# An antibody Fv against an Aeromonas HEAT repeat domain-containing protein

Target sequence: MMNNEQKLIHHLLAGVKDPRSDVKAAALIAIGESGMIDEDLFIAALEDGVKDPRADVKAAAHAGMGRMLRNSNRQ

Starting Fv, with heavy and light chains each numbered sequentially: VH: EVQLQESGPSLVKPSQTLSLTCSVTGDLDIVDQWSWIRKFPGNKLEYMGYISLDDITHYHPSLKSRISITRDTSKNQHYLQLSSVTTEDTATYYCANRGYEYWGEGTLVTVSA VL: DIVLTQSPATLSVTPGDSVSLSCRASQSVKQDLHWYQQKSHESPRLLIKYAKVLMSGIPSRFSGSGSGTDFTLSINSVETEDFGMYFCQQVHTENTTFGGGTKLEIK

This is the structural model for those sequences.
């Protein structure tokens, strides 16, 4: 049984698998906002996003990486 | 690598419910959302719907009153039900993942009296 | 729904010829367009995703171009194994749609 954090992680990962560019871009931004830098699947999603041929998805992946770095340093 | 396989009756009578199973094997970490697509005689492909996480579904509006997509994650299967079929529902039915990278082999379903 | 119009409906060619298949969308789908090959009695095979990205295992003689409403699948030097149906698919909207197909056949 998944707790609420695991459910949200799962749904964000589903969003990056959506073929629609606007949905994938939004999911990548949200992954970055989470600051969950130790979630290996989130890092893999961001890395995949910078390889996406669609400019809006690439931009979201780069923005997500920057947001991930900023948010993972809060204490 | 993911393999998808459709199964179910190949002949269905008008007014009955068409029921198909898609079985998924291989690297299940890659794919967790499933679509159904059908191909009519004459090579016309039609999206039917998909099932996402927590059984959230989307159905094409033209089928919304007749279609149901469900799944059993313990069996790695998902299911299509299409009620009140007519001969116009005769088609080859495919399952695929949400990103459409992986497709099943397809199964021909004929609706005939 | 977004309508995809493929042309021509049929291309008759000799192996070795180079061909271009057209897919035109009724409104912009940006780059959210896939190309498939489907041979008789087989499932669709994804050749190109997002207009231009060649899938792993697909021969380099296949390429895709275009964005917005006009898309092209190109096959440089057709081989005998390439004959069959080719479909485009827009994945820009939740109600994904497919083109009517182009049949590539031996002359």
């Amino acid at each position: 049984m998944m707790n609420n954090e695991q459910k949200l992680i799962h749904h964000l990962l589903a969003g990056v698998k959506d073929p629609r560019s606007d949905v994938k871009a939004a999911a990548l931004i949200a992954i970055g906002e989470s600051g969950m830098i130790d979630e290996d699947l989130f890092i893999a999603a961001l890395e995949d996003g910078v390889k996406d041929p669609r400019a809006d998805v690439k931009a979201a992946a780069h923005a997500g990486m920057g947001r991930m770095l900023r948010n993972s340093n809060r204490q | 690598e993911v393999q998808l396989q459709e199964s179910g009756p190949s002949l269905v009578k008008p007014s009955q419910t068409l029921s198909l199973t898609c079985s998924v094997t291989g690297d299940l970490d890659i794919v967790d959302q499933w679509s159904w697509i059908r191909k009519f005689p004459g090579n016309k492909l039609e999206y039917m719907g998909y099932i996402s996480l927590d059984d959230i579904t989307h159905y094409h509006p033209s089928l919304k009153s007749r279609i149901s997509i469900t799944r059993d994650t313990s069996k790695n299967q998902h299911y299509l039900q299409l009620s009140s079929v007519t001969t116009e529902d005769t088609a080859t039915y495919y399952c695929a993942n949400r990103g459409y990278e992986y497709w099943g082999e397809g199964t021909l379903v004929t609706v005939s009296a | 729904d977004i309508v995809l119009t493929q042309s021509p409906a049929t291309l008759s060619v000799t192996p070795g010829d180079s061909v271009s298949l057209s897919c035109r969308a009724s409104q912009s789908v940006k780059q959210d367009l896939h190309w498939y090959q489907q041979k008789s009695h087989e499932s669709p095979r994804l050749l190109i995703k997002y207009a231009k990205v060649l899938m792993s295992g697909i021969p380099s003689r296949f390429s895709g171009s275009g964005s917005g409403t006009d898309f092209t699948l190109s096959i440089n030097s057709v081989e005998t194994e390439d004959f069959g149906m080719y479909f485009c698919q827009q994945v820009h909207t939740e109600n994904t749609t497919f083109g009517g197909g182009t049949k590539l056949e031996i002359k």

All structures and binding effects here are computed estimates that only experiment could confirm.

## Heavy CDR3 and the target's Asp18 loop

The first candidate changes heavy Arg98 to Asp and light Thr93 to Ser. Arg98 forms a salt bridge with target Asp18 and packs on Pro19, though it lies near the like-charged Arg20, which Thr93 grazes. The pair is predicted to be very damaging, so the starting design remains the running best. No reliable pose emerges, plausibly because an attraction to Asp18 has become a repulsion.

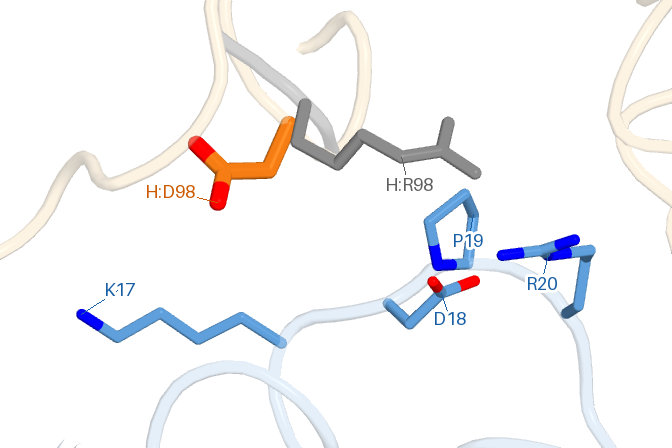
Heavy Arg98 to Asp near target Asp18, Pro19 and Arg20, with the old side chain gray, the new one orange and target residues blue. The close-ups each come from a single predicted structure, whose polar contacts are dashed; only those that persist from model to model count as bonds in the text.

Heavy Arg98 to Asp next comes with heavy Val31 to Ile, at a CDR1 position without steady target contact. Again the substitutions are predicted to be severely damaging, and the complex cannot be placed with confidence. The shared charge reversal is the natural suspect, although it is never tested alone.

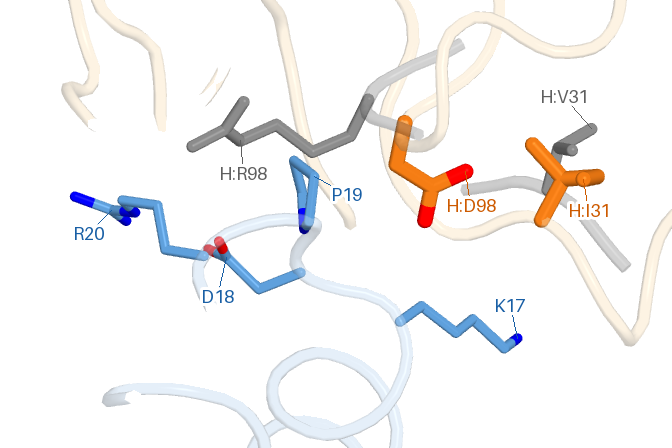
Heavy Arg98 to Asp and heavy Val31 to Ile, shown with target Lys17 through Arg20.

## The light chain around target Pro19 and Arg54

Light Tyr50 to Phe is paired with light Thr93 to Ile. Tyr50, in CDR2, packs on target Pro53 and Arg54 and hydrogen-bonds to the latter, while Thr93 only brushes Arg20. This is predicted to be advantageous, and both substitutions enter the running best. Phe50 gives up the hydrogen bond but keeps the packing and reaches Pro19, while Ile93 stays peripheral. Heavy Val31 also settles against target His10, Leu13 and Ala14. Broader nonpolar contact may explain the gain, but neither substitution can claim it alone.

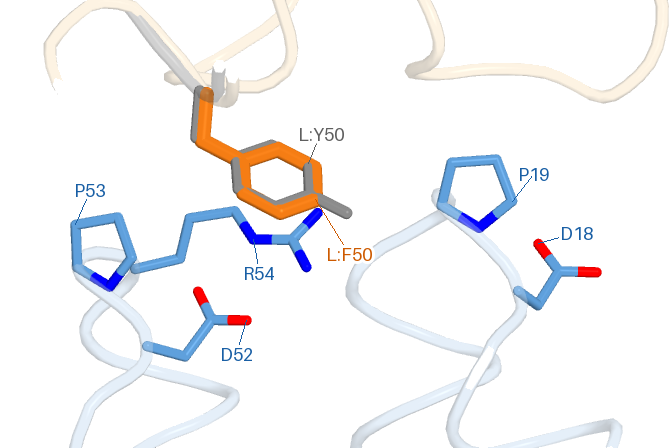
Light Tyr50 to Phe beside target Pro19, Pro53 and Arg54.

The next candidate changes that light Phe50 to Glu, along with heavy Asp54 to Tyr, which replaces a CDR2 hydrogen-bond partner of target His11. The combination is predicted to be highly damaging and is dropped. With no dependable pose, I can only infer that a carboxylate covers the prolines poorly, or that tyrosine fits badly beside His11.

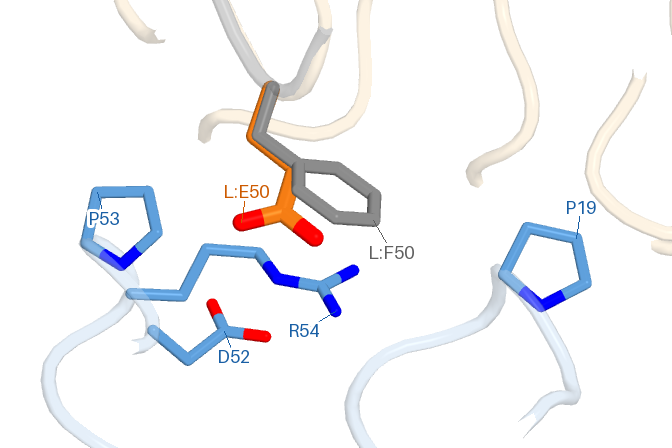
Light Phe50 to Glu, laid onto the earlier design's pose, near target Pro19, Asp52, Pro53 and Arg54.

Light Phe50 to Ser and light Asp32 to Asn alter both the ring lying on target Arg54 and the CDR1 acid that pairs with it. Together they are predicted to be very damaging, and neither is kept. The binding mode becomes uncertain, as might follow from removing packing and charge complementarity around the same arginine.

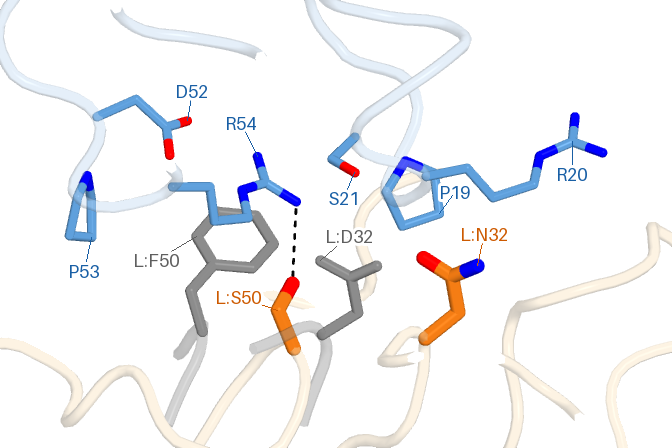
Light Phe50 to Ser and light Asp32 to Asn, with target Pro19, Ser21, Pro53 and Arg54.

Light Val91 to Phe is a lone substitution at a CDR3 position that packs on target Pro19. It is predicted to be strongly advantageous and joins the running best. Phe91 still lies on Pro19, and light Asp32 now packs on target Ser21 and hydrogen-bonds to its backbone, although heavy Val31 loses target Leu13. Aromatic faces stack well on proline, so the ring probably fills this site better than valine and helps seat the neighboring loop.

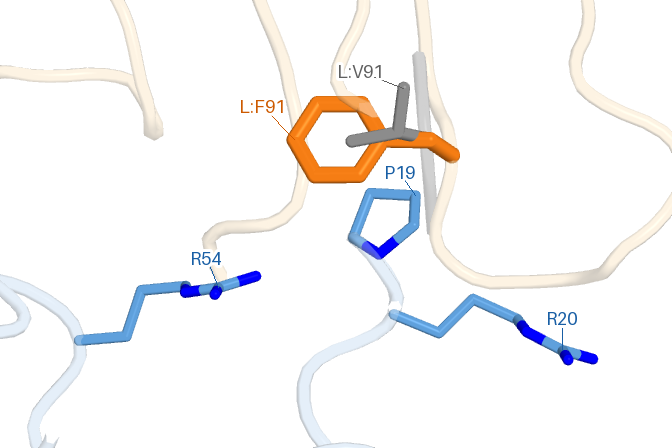
Light Val91 to Phe with target Pro19, Arg20 and Arg54.

Heavy Arg98 to Glu and light Asp32 to Ser follow. Arg98 pairs with target Asp18, while Asp32 bridges to Arg54 and hydrogen-bonds to Ser21. This candidate is predicted to be severely damaging and is set aside. It has no convincing pose, which is consistent with giving up a salt bridge on each chain.

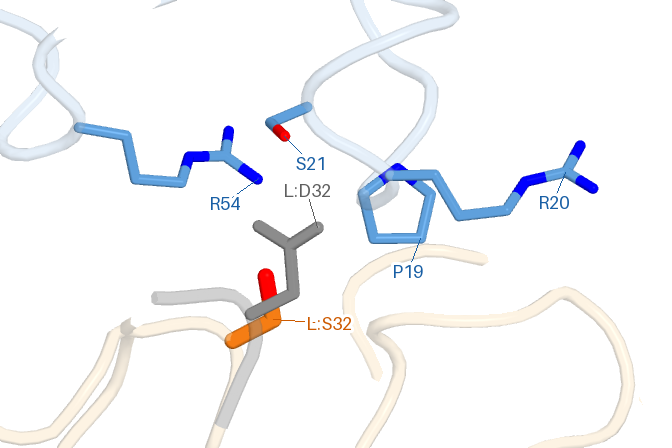
Light Asp32 to Ser near target Ser21 and Arg54.

Another candidate changes the same light Asp32 to Thr, with heavy Gln33 to Tyr at a position that grazes target Ala14 and Lys17. These too are predicted to be very damaging, leaving the running best unchanged and the pose unresolved. Threonine can hydrogen-bond but cannot balance the charge of target Arg54, and the tyrosine may add crowding.

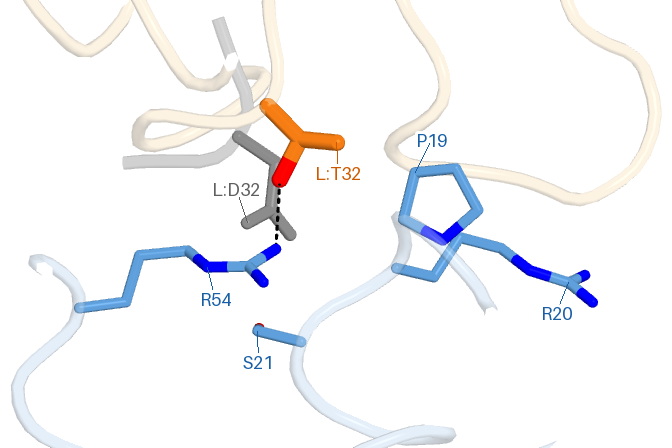
Light Asp32 to Thr near target Ser21 and Arg54.

Light His92 to Phe alters a residue that skims target Arg20, Ser21 and Asp22. The substitution is predicted to be tolerated, with no real gain, and is not adopted. Phe92 only brushes Arg20, suggesting that this position contributes little with either ring.

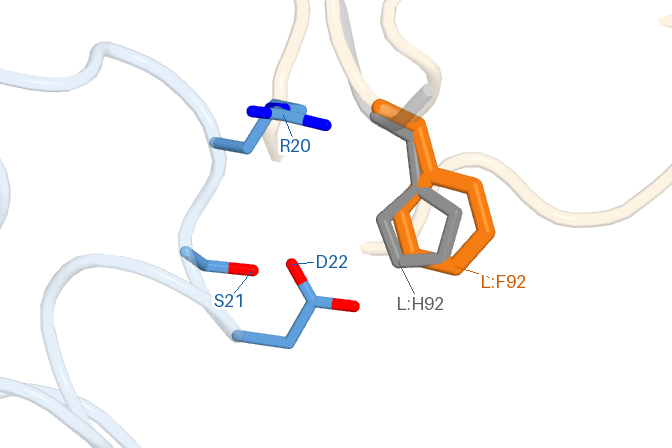
Light His92 to Phe beside target Arg20, Ser21 and Asp22.

Heavy Asp54 to Tyr returns with light Asp32 to Phe, replacing the acids that engage target His11 and target Ser21 and Arg54, respectively. The pair is predicted to be highly damaging and goes no further. No trustworthy pose remains, perhaps because bulky rings cannot reproduce the polar bonds of these short carboxylates.

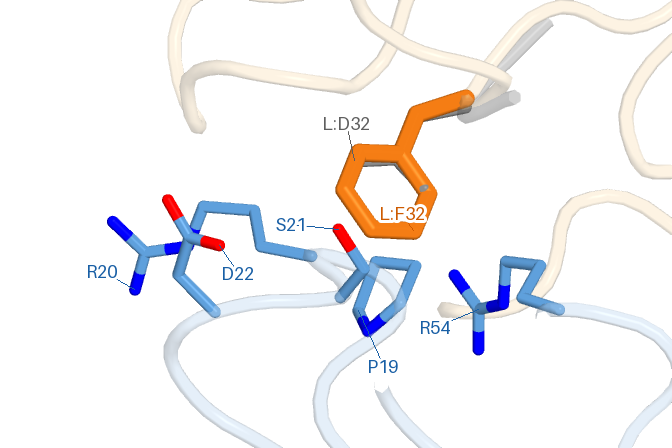
Light Asp32 to Phe, laid onto the earlier design's pose, near target Ser21, Asp22 and Arg54.

## Where the two chains meet over target Pro19

Heavy Gly99 to Val and light Phe91 to Trp enlarge two neighbors of target Pro19, which the glycine grazes and the phenylalanine packs against. The result is predicted to be very damaging, so both are discarded. Trp91 packs on Pro19 and Arg20, and Val99 brushes Lys17. Heavy Arg98 gains backbone hydrogen bonds to target Ala14 and Lys17, while heavy Leu53 loses Ala14. These contacts do not explain the large loss, though strain from the added bulk is possible.

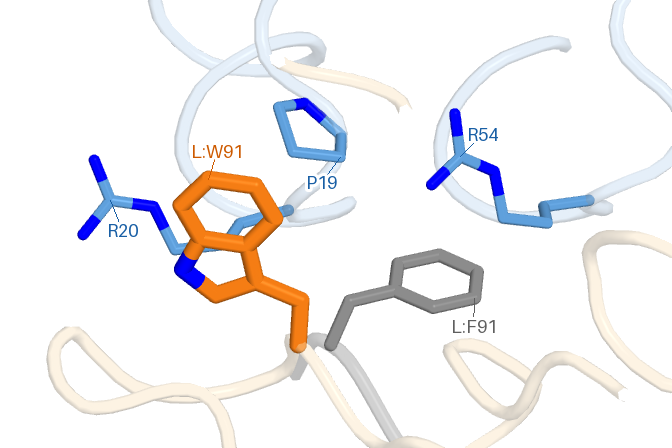
Light Phe91 to Trp with target Pro19, Arg20 and Arg54.

Heavy Arg98 to Tyr replaces the salt-bridge partner of target Asp18, and light Gln31 to Glu changes a residue packed on target Arg54. This is predicted to be damaging, though less so than the candidates with an acid at heavy 98, and the running best stands. Tyr98 packs on Asp18 and Pro19, while Glu31 packs on Arg54 without forming a salt bridge. Packing seems only a partial replacement for the lost charge pair.

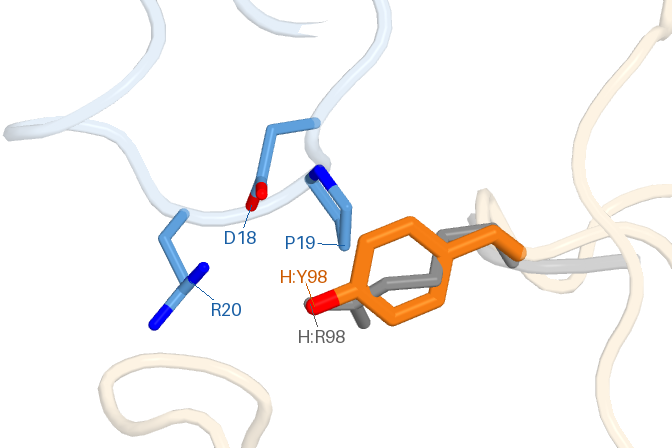
Heavy Arg98 to Tyr against target Asp18, Pro19 and Arg20.

## The target's first helix and the rim of the site

Heavy Gln33 to Gly removes a side chain with marginal contact to target Ala14 and Lys17, while light Phe50 to Tyr restores the original ring on target Pro53 and Arg54. The pair is predicted to be advantageous and becomes part of the running best. Tyr50 packs as Phe50 did, and Gly33 has no steady contact. Around it, the heavy Asp29 backbone hydrogen-bonds to target Lys17, heavy Asp32 packs on that lysine, and heavy Asp54 meets Ala14 as heavy Leu53 leaves His10 and Ala14. Glycine may let the heavy loops resettle, but its effect is not isolated.

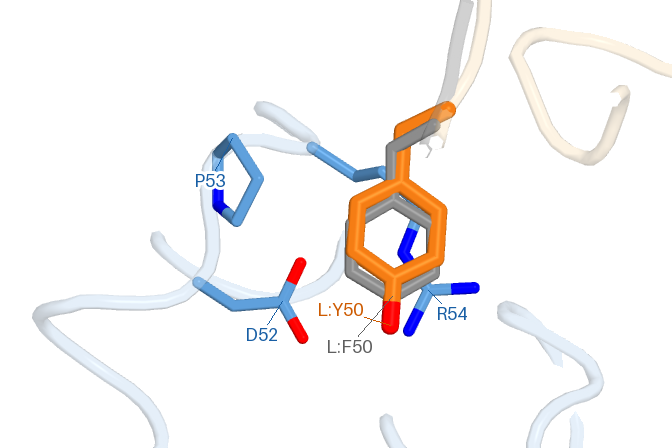
Light Phe50 to Tyr beside target Asp52, Pro53 and Arg54.

Heavy Asp54 to Val comes with light Phe91 to Tyr. Asp54 now packs on target His10, His11 and Ala14 and hydrogen-bonds to His11, while Phe91 covers Pro19. The substitutions are predicted to be severely damaging and are not retained. The Fv adopts a different pose, with Val54 on target Asp48 and Tyr91 on Pro53. Losing the His11 bond or placing a hydroxyl in a nonpolar site could each disfavor the earlier arrangement.

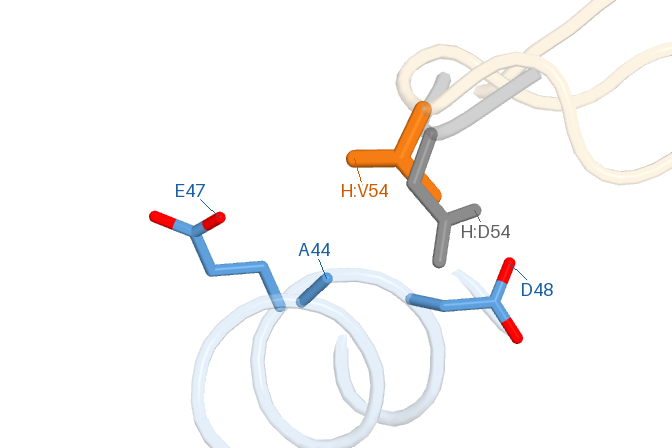
Heavy Asp54 to Val, with the old binder laid onto the new pose, near target Ala44, Glu47 and Asp48.

Light Tyr50 to Gln, on its own, removes the ring from target Pro53 and Arg54. It is predicted to be very damaging, and tyrosine stays. The model finds no secure pose, as in the candidates carrying Glu or Ser here, which suggests that the flat aromatic surface is what matters.

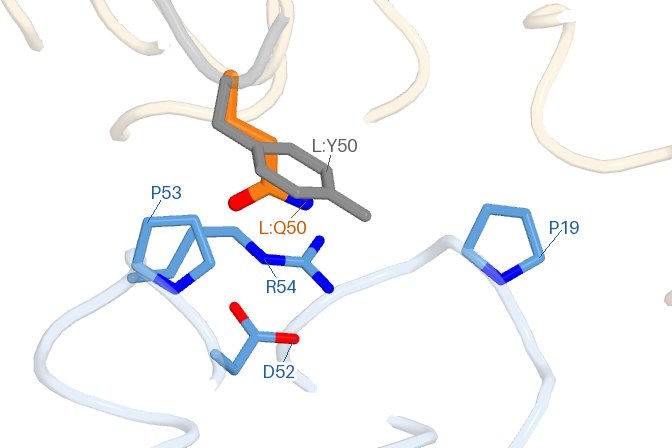
Light Tyr50 to Gln, laid onto the earlier design's pose, near target Pro19, Pro53 and Arg54.

Heavy Ile30 to Asp, at a position with no steady target contact, accompanies light His92 to Phe at the fringe of target Arg20, Ser21 and Asp22. The pair is predicted to be tolerated but brings no clear benefit, so the running best holds. Asp30 stays off the target and Phe92 skims the same residues, which probably explains the indifference.

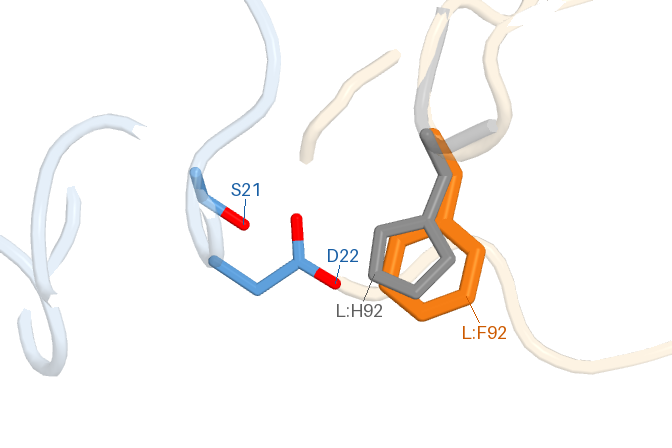
Light His92 to Phe beside target Ser21 and Asp22.

## The interface as a whole

The overall best differs from the start by heavy Gln33 to Gly, light Val91 to Phe and light Thr93 to Ile. It is predicted to be strongly advantageous relative to the starting Fv, with a confidently modelled interface.

Its sequence is: VH: EVQLQESGPSLVKPSQTLSLTCSVTGDLDIVDGWSWIRKFPGNKLEYMGYISLDDITHYHPSLKSRISITRDTSKNQHYLQLSSVTTEDTATYYCANRGYEYWGEGTLVTVSA VL: DIVLTQSPATLSVTPGDSVSLSCRASQSVKQDLHWYQQKSHESPRLLIKYAKVLMSGIPSRFSGSGSGTDFTLSINSVETEDFGMYFCQQFHIENTTFGGGTKLEIK

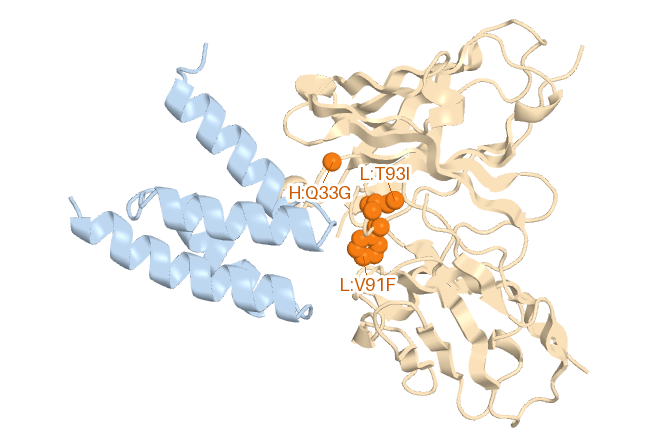
The whole final complex, with the target pale blue, the binder pale orange and side chains that differ from the start as orange spheres.

The predictions favor aromatic rings over the target's prolines: Phe at light 91 on Pro19, and Tyr or Phe at light 50 on Pro53 and Arg54. These positions have the clearest support from single substitutions.

Around them, the models favor complementary polar groups: Arg at heavy 98 for target Asp18, Asp at light 32 for Ser21 and Arg54, and Asp at heavy 54 for His11, although each is only ever changed alongside another residue. Light Lys30 pairs with target Asp22 and Asp56, and light Glu94 with Arg20, but neither is tested. Glycine suits heavy 33 in the best design, where the CDR1 backbone holds target Lys17, and light 92 accepts His or Phe.

The predictions argue against an acid facing target Asp18, a nonaromatic polar residue at light 50, and losing either the light 32 or heavy 54 carboxylate. They also counsel caution about bulk beyond Phe at light 91 or Gly at heavy 99.